Sequence changes in a nanobody against a YlxR domain-containing protein

The target is a YlxR domain-containing protein from Eubacteriaceae.

Target sequence: MKKTPLRTCIVCREKKEKRKLIRIVRDKENQTVFFDKTGKANGRGAYICGSDKCIEALGNVKMINNILNVNVKKEDMENVKEDIKKYLKEEVLN

Starting nanobody, numbered sequentially along the chain: EVQLVESGGGVVQPGGSLRLSCVASRIDDELDTVAWYRQTPGNQRDWLATISFYNTTRYADSVKGRFTVSRDNAKNTVYLQMNSLRPEDTALYYCRDLAFGYWGQGTLVTVSS

Structure prediction before any mutation:
Amino acid sequence: MKKTPLRTCIVCREKKEKRKLIRIVRDKENQTVFFDKTGKANGRGAYICGSDKCIEALGNVKMINNILNVNVKKEDMENVKEDIKKYLKEEVLN
Amino acid sequence: EVQLVESGGGVVQPGGSLRLSCVASRIDDELDTVAWYRQTPGNQRDWLATISFYNTTRYADSVKGRFTVSRDNAKNTVYLQMNSLRPEDTALYYCRDLAFGYWGQGTLVTVSS
């Protein structure tokens, strides 16, 4: 039986299988954060649950900046949330 | 390992338009979040625009309103539409998938009267 890596959601602090969590990654060059759709992006990242509560918490720019050591803008995190929501909607329909 | 290939550059007059294309060199490499940059000799690459897989976009102030980034996920291609081109837009233009960080050779845009 293969051992599945676990990661902790930065919002709810629950441990879940890495493949069941959403990863966001910093772009240090541009001081922003993006949704890592493939899970393959290089760089410092964080994991969150796909629940509405955890996704909406990504609007907390101060929290994200502290965890990822970046200086994101609110607009950047709203784009990340929108991308995640579209991803999850696409995944359900497929 | 993912390499991106830029195309569509050329010589245009001021006020003209060009559309640049960005594709992965390997057919199996799906583009994720892609950014466009440009570089003049002796300078660092300047960020221009970013587009996510789900079409959320950001633009540098210097090109906002003149450049539009878009994508066709069925063709695994990202585009940069450049309108109202000016001589200061003359540069080597690059695309980059933010996850991988490799740079291609770029495509040259020259805006000259």

All structures are computed, and every effect described reflects a model's assessment of the interface rather than a measurement.

The first design changes Y54N in CDR2 of the nanobody. Predicted binding is greatly reduced. In the starting sequence, Y54 lies against target F35, K37, D83, K86 and Y87, with a hydrogen bond to E90 and a backbone hydrogen bond to K86. With asparagine the model finds no reliable placement, probably because this short polar side chain cannot cover the same surface. The starting sequence remains the parent sequence.

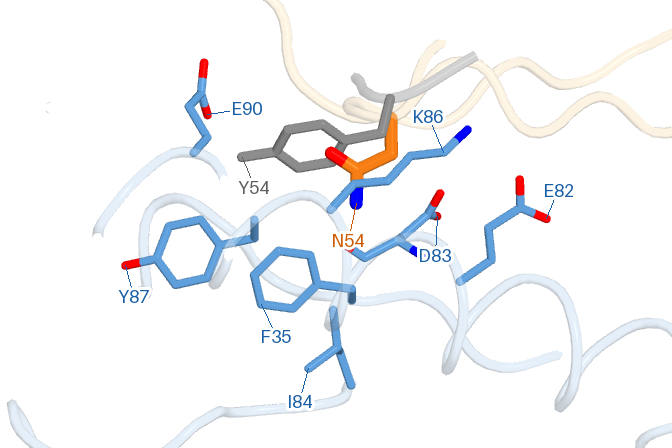
Y54N, laid onto the earlier pose, among target F35, D83, K86, Y87 and E90, with the old side chain gray, the new one orange and target residues blue. Here and below, any dashes link polar atoms that lie close in one sampled model; some don't hold up in repeat predictions, and the text doesn't count them.

D32Q in CDR1 and L98S in CDR3 are together expected to help. Binder D32 sits near the like charge of target D36, whereas neutral glutamine only grazes target K37 and T38. Serine at 98 keeps the leucine's contact with target F34 and adds a hydrogen bond to target D27, although binder R96 loses its salt bridge to target E29. Relief of repulsion and the new bond could each contribute. This design becomes the parent sequence.

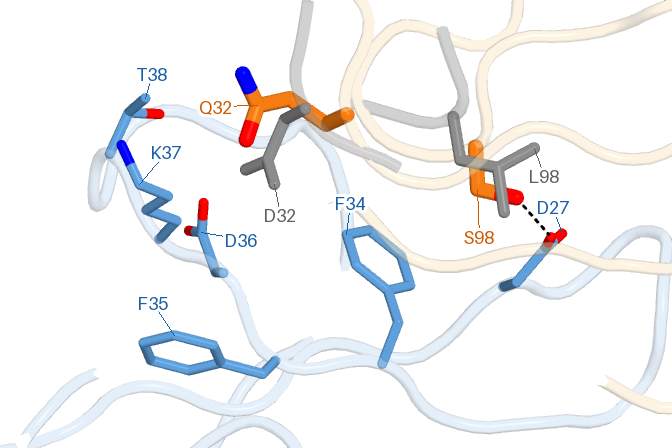
L98S and D32Q with target D27, F34, D36, K37 and T38.

With E30S in CDR1 and F100M in CDR3, predicted binding is essentially unchanged. In the parent sequence, binder E30 only brushes target K37, and serine makes no lasting contact. Binder F100 skims target K40 and N42, and methionine skims N42 alone. Both positions seem to have little to lose here, and neither change is kept.

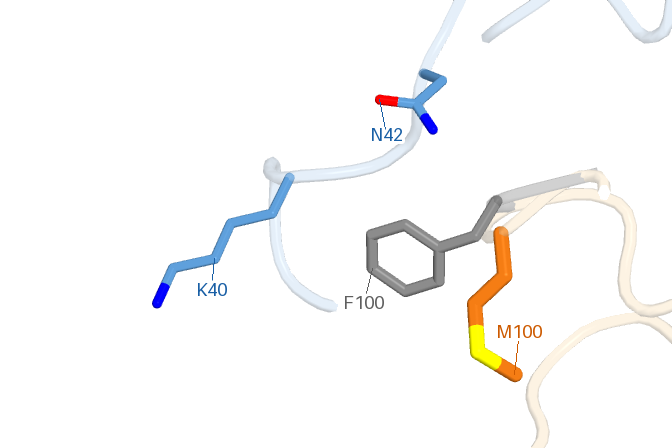
F100M with target K40 and N42.

A design carrying S52N in CDR2 and S98P in CDR3 is much less likely to bind, by the model, and is dropped. The parent's serines hydrogen-bond to target aspartates, S52 to D83 and S98 to D27, but the variant has no dependable pose. Asparagine may fit poorly beside D83, and proline both removes a hydroxyl and constrains the loop. Their effects cannot be separated.

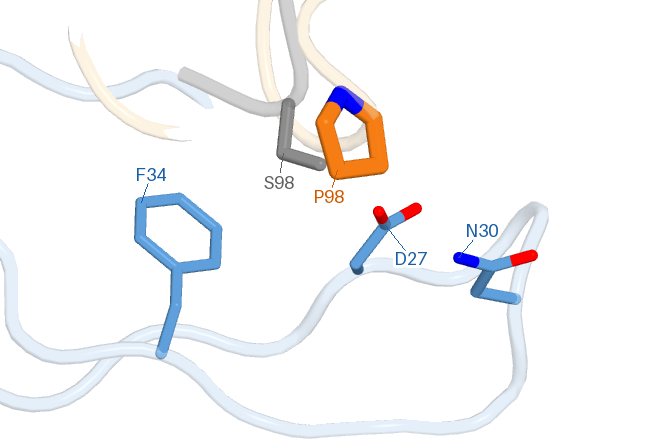
S98P, laid onto the earlier pose, with target D27, N30 and F34.

The combination T33I, Y54E and F100D, one change in each CDR, is predicted to destabilize the complex severely. Binder T33 rests on target F34 in the parent sequence and F100 is peripheral; the variant cannot be placed with confidence. Glutamate at 54 is a plausible culprit, since it removes the ring and brings negative charge toward target D83 and E90, but the other changes may share the cost. The parent sequence stays.

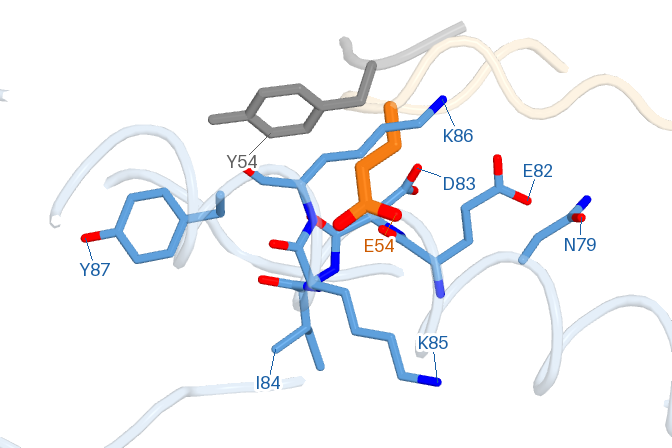
Y54E, laid onto the earlier pose, with target residues including E82, D83, K86 and Y87.

Next come T56S, T57R and R58D in CDR2, which are expected to hurt badly. In the parent sequence, T56 packs against target N79, E82 and D83 and hydrogen-bonds to D83, the backbone of T57 bonds to N79, and R58 forms a salt bridge with target D76. No convincing complex emerges for the variant. Reversing the charge at 58 beside an acidic helix is likely unfavorable, though it is not tested alone. These changes are discarded.

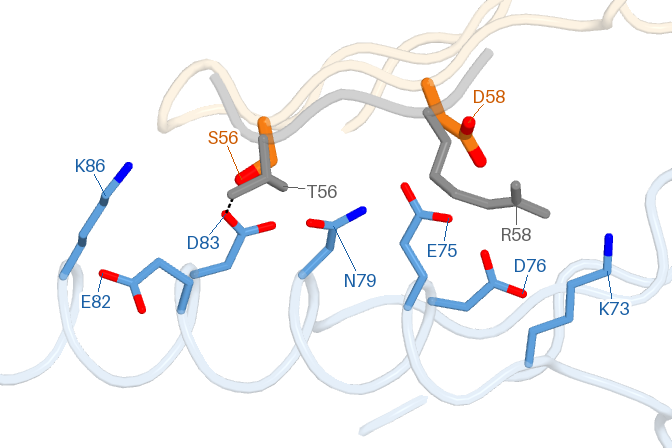
T56S and R58D with target residues including E75, D76, N79, E82 and D83.

Predicted binding is improved by D28A and T33N in CDR1 together with F53Y in CDR2. Binder position 28 makes no persistent contact before or after, N33 lies on target F34 as threonine does, and Y53 retains the aromatic contact with target K37. The visible gain is nearby, where binder Q32 now hydrogen-bonds to target T38. A subtle adjustment of CDR1 may be responsible, but no single change can be credited. All three enter the parent sequence.

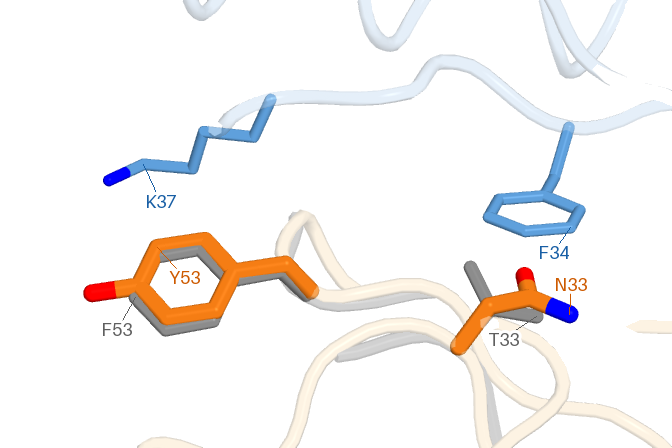
T33N and F53Y with target F34 and K37.

S98I alone leaves predicted binding about the same. Isoleucine still touches target D27 and F34 but cannot make the serine's hydrogen bond. Binder R96 switches its salt bridge from target D27 to E29, binder F100 settles against target K40, and the bond from binder Q32 to target T38 disappears. These shifts may offset one another, and the serine hydroxyl appears dispensable. The parent sequence keeps S98.

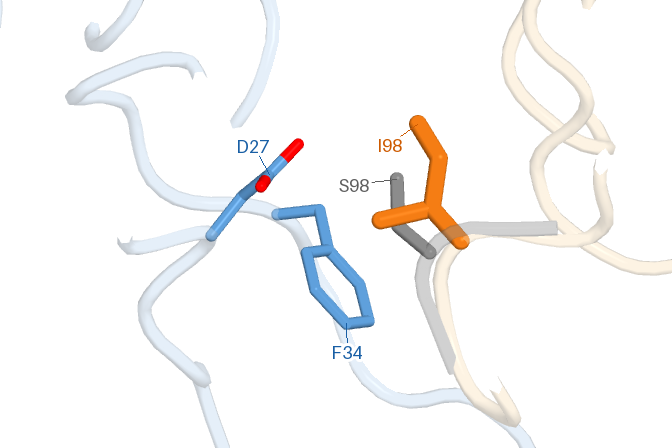
S98I with target D27 and F34.

The model rates a design with Q32G, N33D and T56S as far less likely to bind, and gives it no trustworthy pose. Glycine removes the side chain that bonds to target T38, and aspartate puts a charge where binder N33 meets target F34. Serine at 56 keeps a hydroxyl but lacks the methyl group that may help threonine pack against the target helix at N79, E82 and D83. Any of these could matter, and none is carried forward.

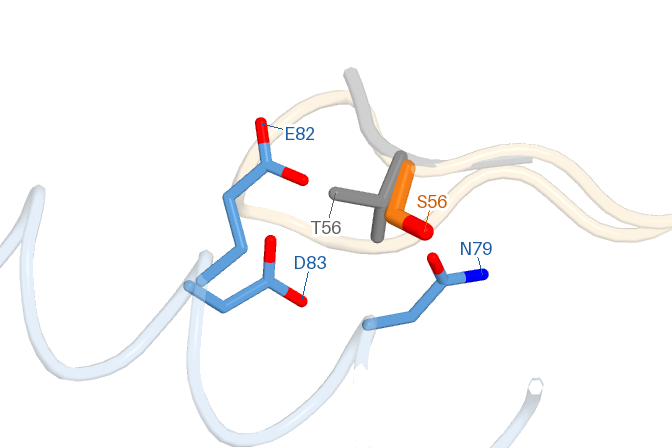
T56S, laid onto the earlier pose, with target N79, E82 and D83.

Y54F, S98R and F100E together are predicted to destabilize the complex strongly. Phenylalanine preserves the ring's packing and the backbone bond to target K86, but loses the hydrogen bond to target E90. Binder R98 gains a salt bridge to target D27, E100 lies against target K40, and binder N33 bonds to the backbone of target F35. Meanwhile binder Q32 loses its bond to target T38, and framework Y37 loses its hold on target E29 and N30. The new contacts apparently fail to offset the losses, which cannot be pinned on the missing hydroxyl alone. The parent sequence stands.

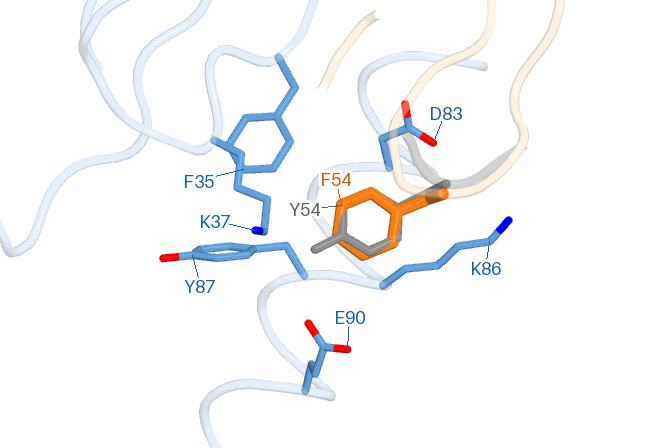
Y54F with target F35, K37, D83, K86, Y87 and E90.

Pairing Y54T with S98T greatly reduces predicted binding, and the pair is set aside. The model cannot settle on a pose that would show what replaces the contacts of Y54 around target Y87 or of S98 at target D27 and F34. Since position 98 tolerates isoleucine, and asparagine at 54 is very costly by itself, loss of the ring is the likelier cause.

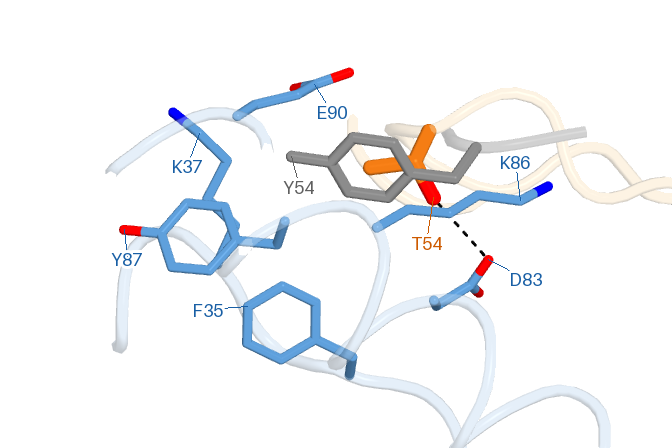
Y54T with target F35, K37, D83, K86, Y87 and E90.

S52A, Y53K and T56M, all in CDR2, are expected to hurt severely. Alanine and methionine remove the hydroxyls through which binder S52 and T56 can bond to target D83. Lysine at 53 replaces a ring lying on target K37 with a like charge. The variant's placement is too uncertain to show which matters most, and the parent sequence is retained.

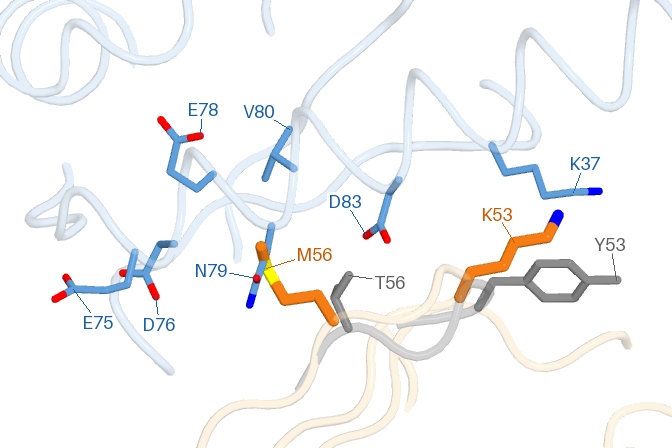
T56M and Y53K, laid onto the earlier pose, with target residues including K37, D76, N79 and D83.

G101D in CDR3 makes the nanobody more likely to bind, by the model. Neither glycine nor aspartate has a sustained contact with the target. The neighboring F100 now rests on target K40, while binder Q32 loses its hydrogen bond to target T38 and binder R58 its packing against target D76. The contacts do not clearly explain the gain, which may come from the shape of the loop. D101 joins the parent sequence.

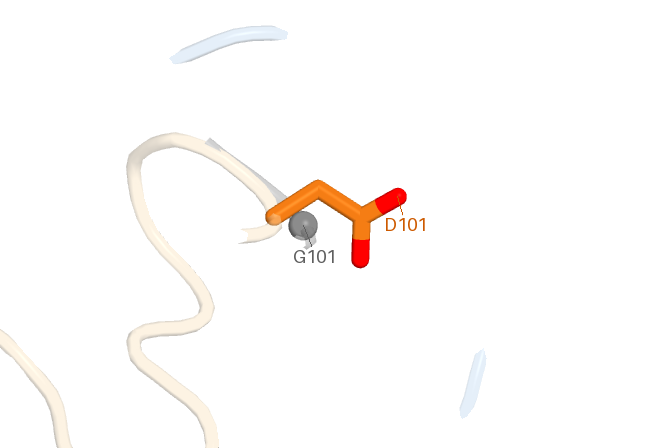
G101D, with no target residue close enough to be drawn.

Predicted binding is reduced by A99P in CDR3. Like alanine, proline touches target F34 and A41 and keeps the backbone-to-backbone hydrogen bond with target N42. Binder S98 no longer packs against target D27, while binder R58 regains packing on target D76. Such small shifts explain little, although the rigid ring may strain the loop. Alanine stays.

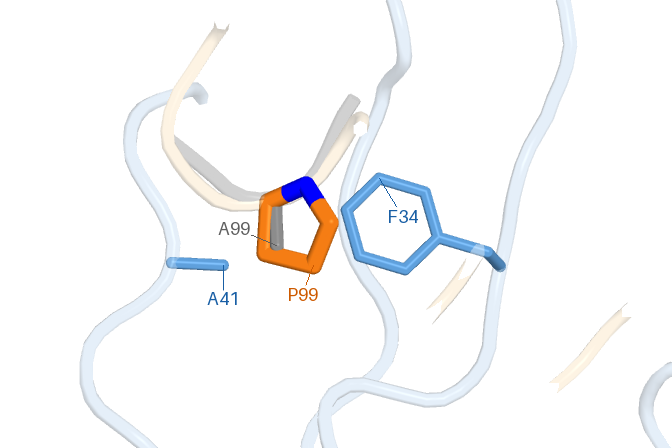
A99P with target F34 and A41.

For Y54I with F100Y, the model predicts a large destabilization of the complex. Isoleucine still meets target D83, K86 and Y87 but no longer reaches F35, K37 or E90. Nearby, binder T56 loses its packing against target E82 and D83, and T57 its backbone bond to target N79. Binder Y100 gives up target K40 and only grazes N42. Binder Q32 gains hydrogen bonds to target D36, T38 and the K37 backbone, which seem unable to compensate for a loosened CDR2. Neither change is adopted.

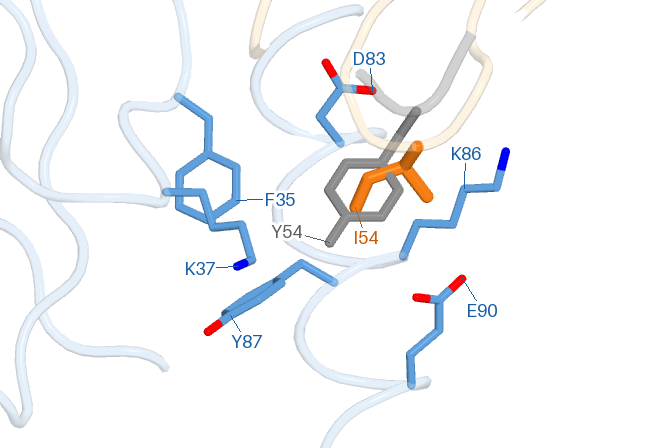
Y54I with target F35, K37, D83, K86, Y87 and E90.

The design with S52Y and S98V is less likely to bind, by the model. Tyrosine at 52 trades the hydrogen bond to target D83 for contact with target F34, which binder N33 ceases to touch. Binder R58 loses its salt bridge to target E75 and picks up contact with target T32. Valine at 98 packs against target D27 and F34 without a hydrogen bond, much as the tolerated isoleucine does, so bulk at 52 is the more probable problem. The parent sequence is unchanged.

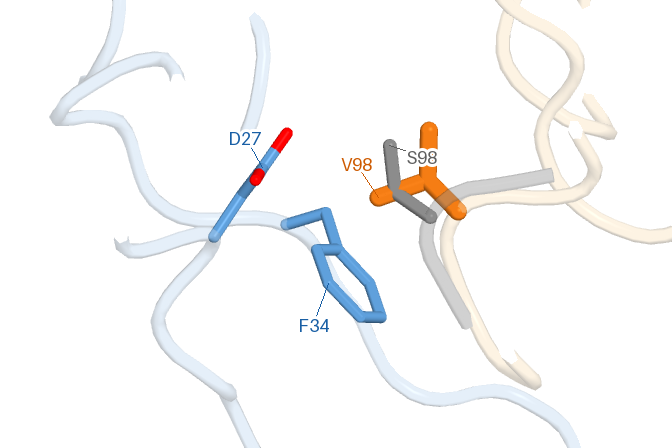
S98V with target D27 and F34.

R96Q in CDR3 is expected to hurt. Arginine forms a salt bridge with target D27 and lies against target E29, whereas glutamine makes only marginal contact with E29. The hydrogen bond from binder S98 to D27 also goes. This acidic patch appears to favor a long, positively charged partner, and R96 is kept.

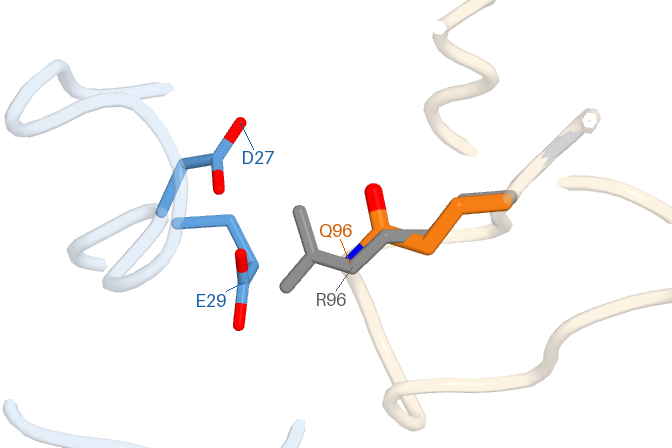
R96Q with target D27 and E29.

Changing Y53H in CDR2 reduces predicted binding. Histidine still packs against target K37 and even adds a hydrogen bond to it, while binder Q32 loses contact with target T38. The larger tyrosine ring may cover the lysine side chain better, so an added hydrogen bond need not be a net gain. Y53 remains in the parent sequence.

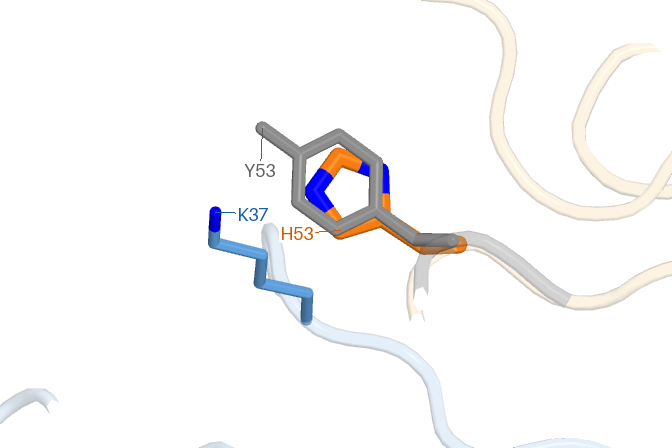
Y53H with target K37.

T57Y in CDR2 has no appreciable effect on predicted binding. Both residues bond to target N79 through the backbone, which probably explains why a much larger side chain is tolerated. Binder S98 loses its packing against target D27 at no evident cost. The change is not carried forward.

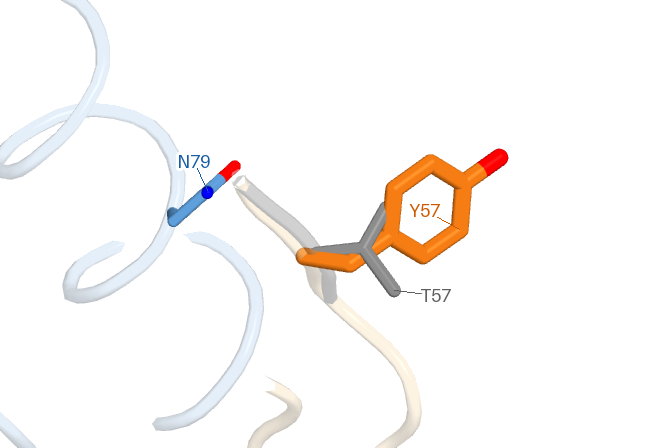
T57Y with target N79.

The best design overall carries D28A, D32Q, T33N, F53Y, L98S and G101D. By the model it is much more likely to bind than the starting nanobody, and its interface is predicted with confidence.

Final sequence: EVQLVESGGGVVQPGGSLRLSCVASRIADELQNVAWYRQTPGNQRDWLATISYYNTTRYADSVKGRFTVSRDNAKNTVYLQMNSLRPEDTALYYCRDSAFDYWGQGTLVTVSS

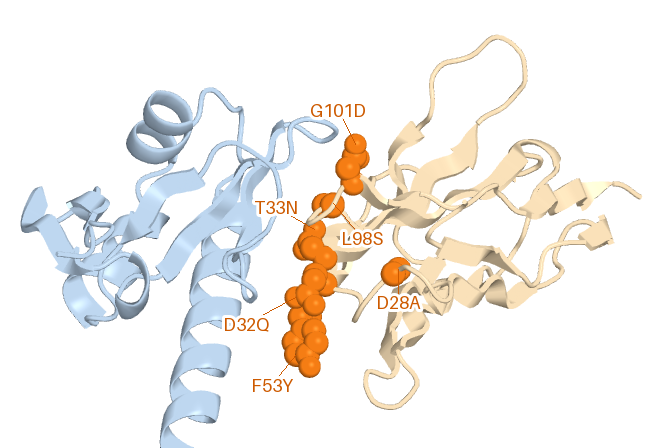
The whole final complex, with the target pale blue, the binder pale orange and side chains that differ from the start as orange spheres.

Against this target, the predictions favor an interface anchored by CDR2. Binder position 54 is best served by tyrosine, whose ring spans target F35, K37, D83, K86 and Y87 while its hydroxyl can reach E90; every design replacing it fares far worse, though only asparagine is tested alone. Small hydroxyl-bearing residues, S52 and T56, suit target D83, and a large aromatic at 53 suits target K37. The acidic patches are matched by arginines, R58 at target E75 and D76 and R96 at target D27 and E29, with direct evidence for R96. Binder N33, S98 and A99 gather around target F34, and framework Y37 and W47 meet target N30.

The predictions also favor neutral glutamine at binder position 32, near target D36, as part of a paired change, and aspartate over glycine at 101, apparently through an indirect effect. There is some latitude at 57, which binds through its backbone, and at 98, which accepts serine or isoleucine. They argue against losing the tyrosine at 54 or the charge at 96, against histidine at 53 and proline at 99, and, less directly, against bulk at 52 or 56 and acidic side chains facing the target's acidic helix.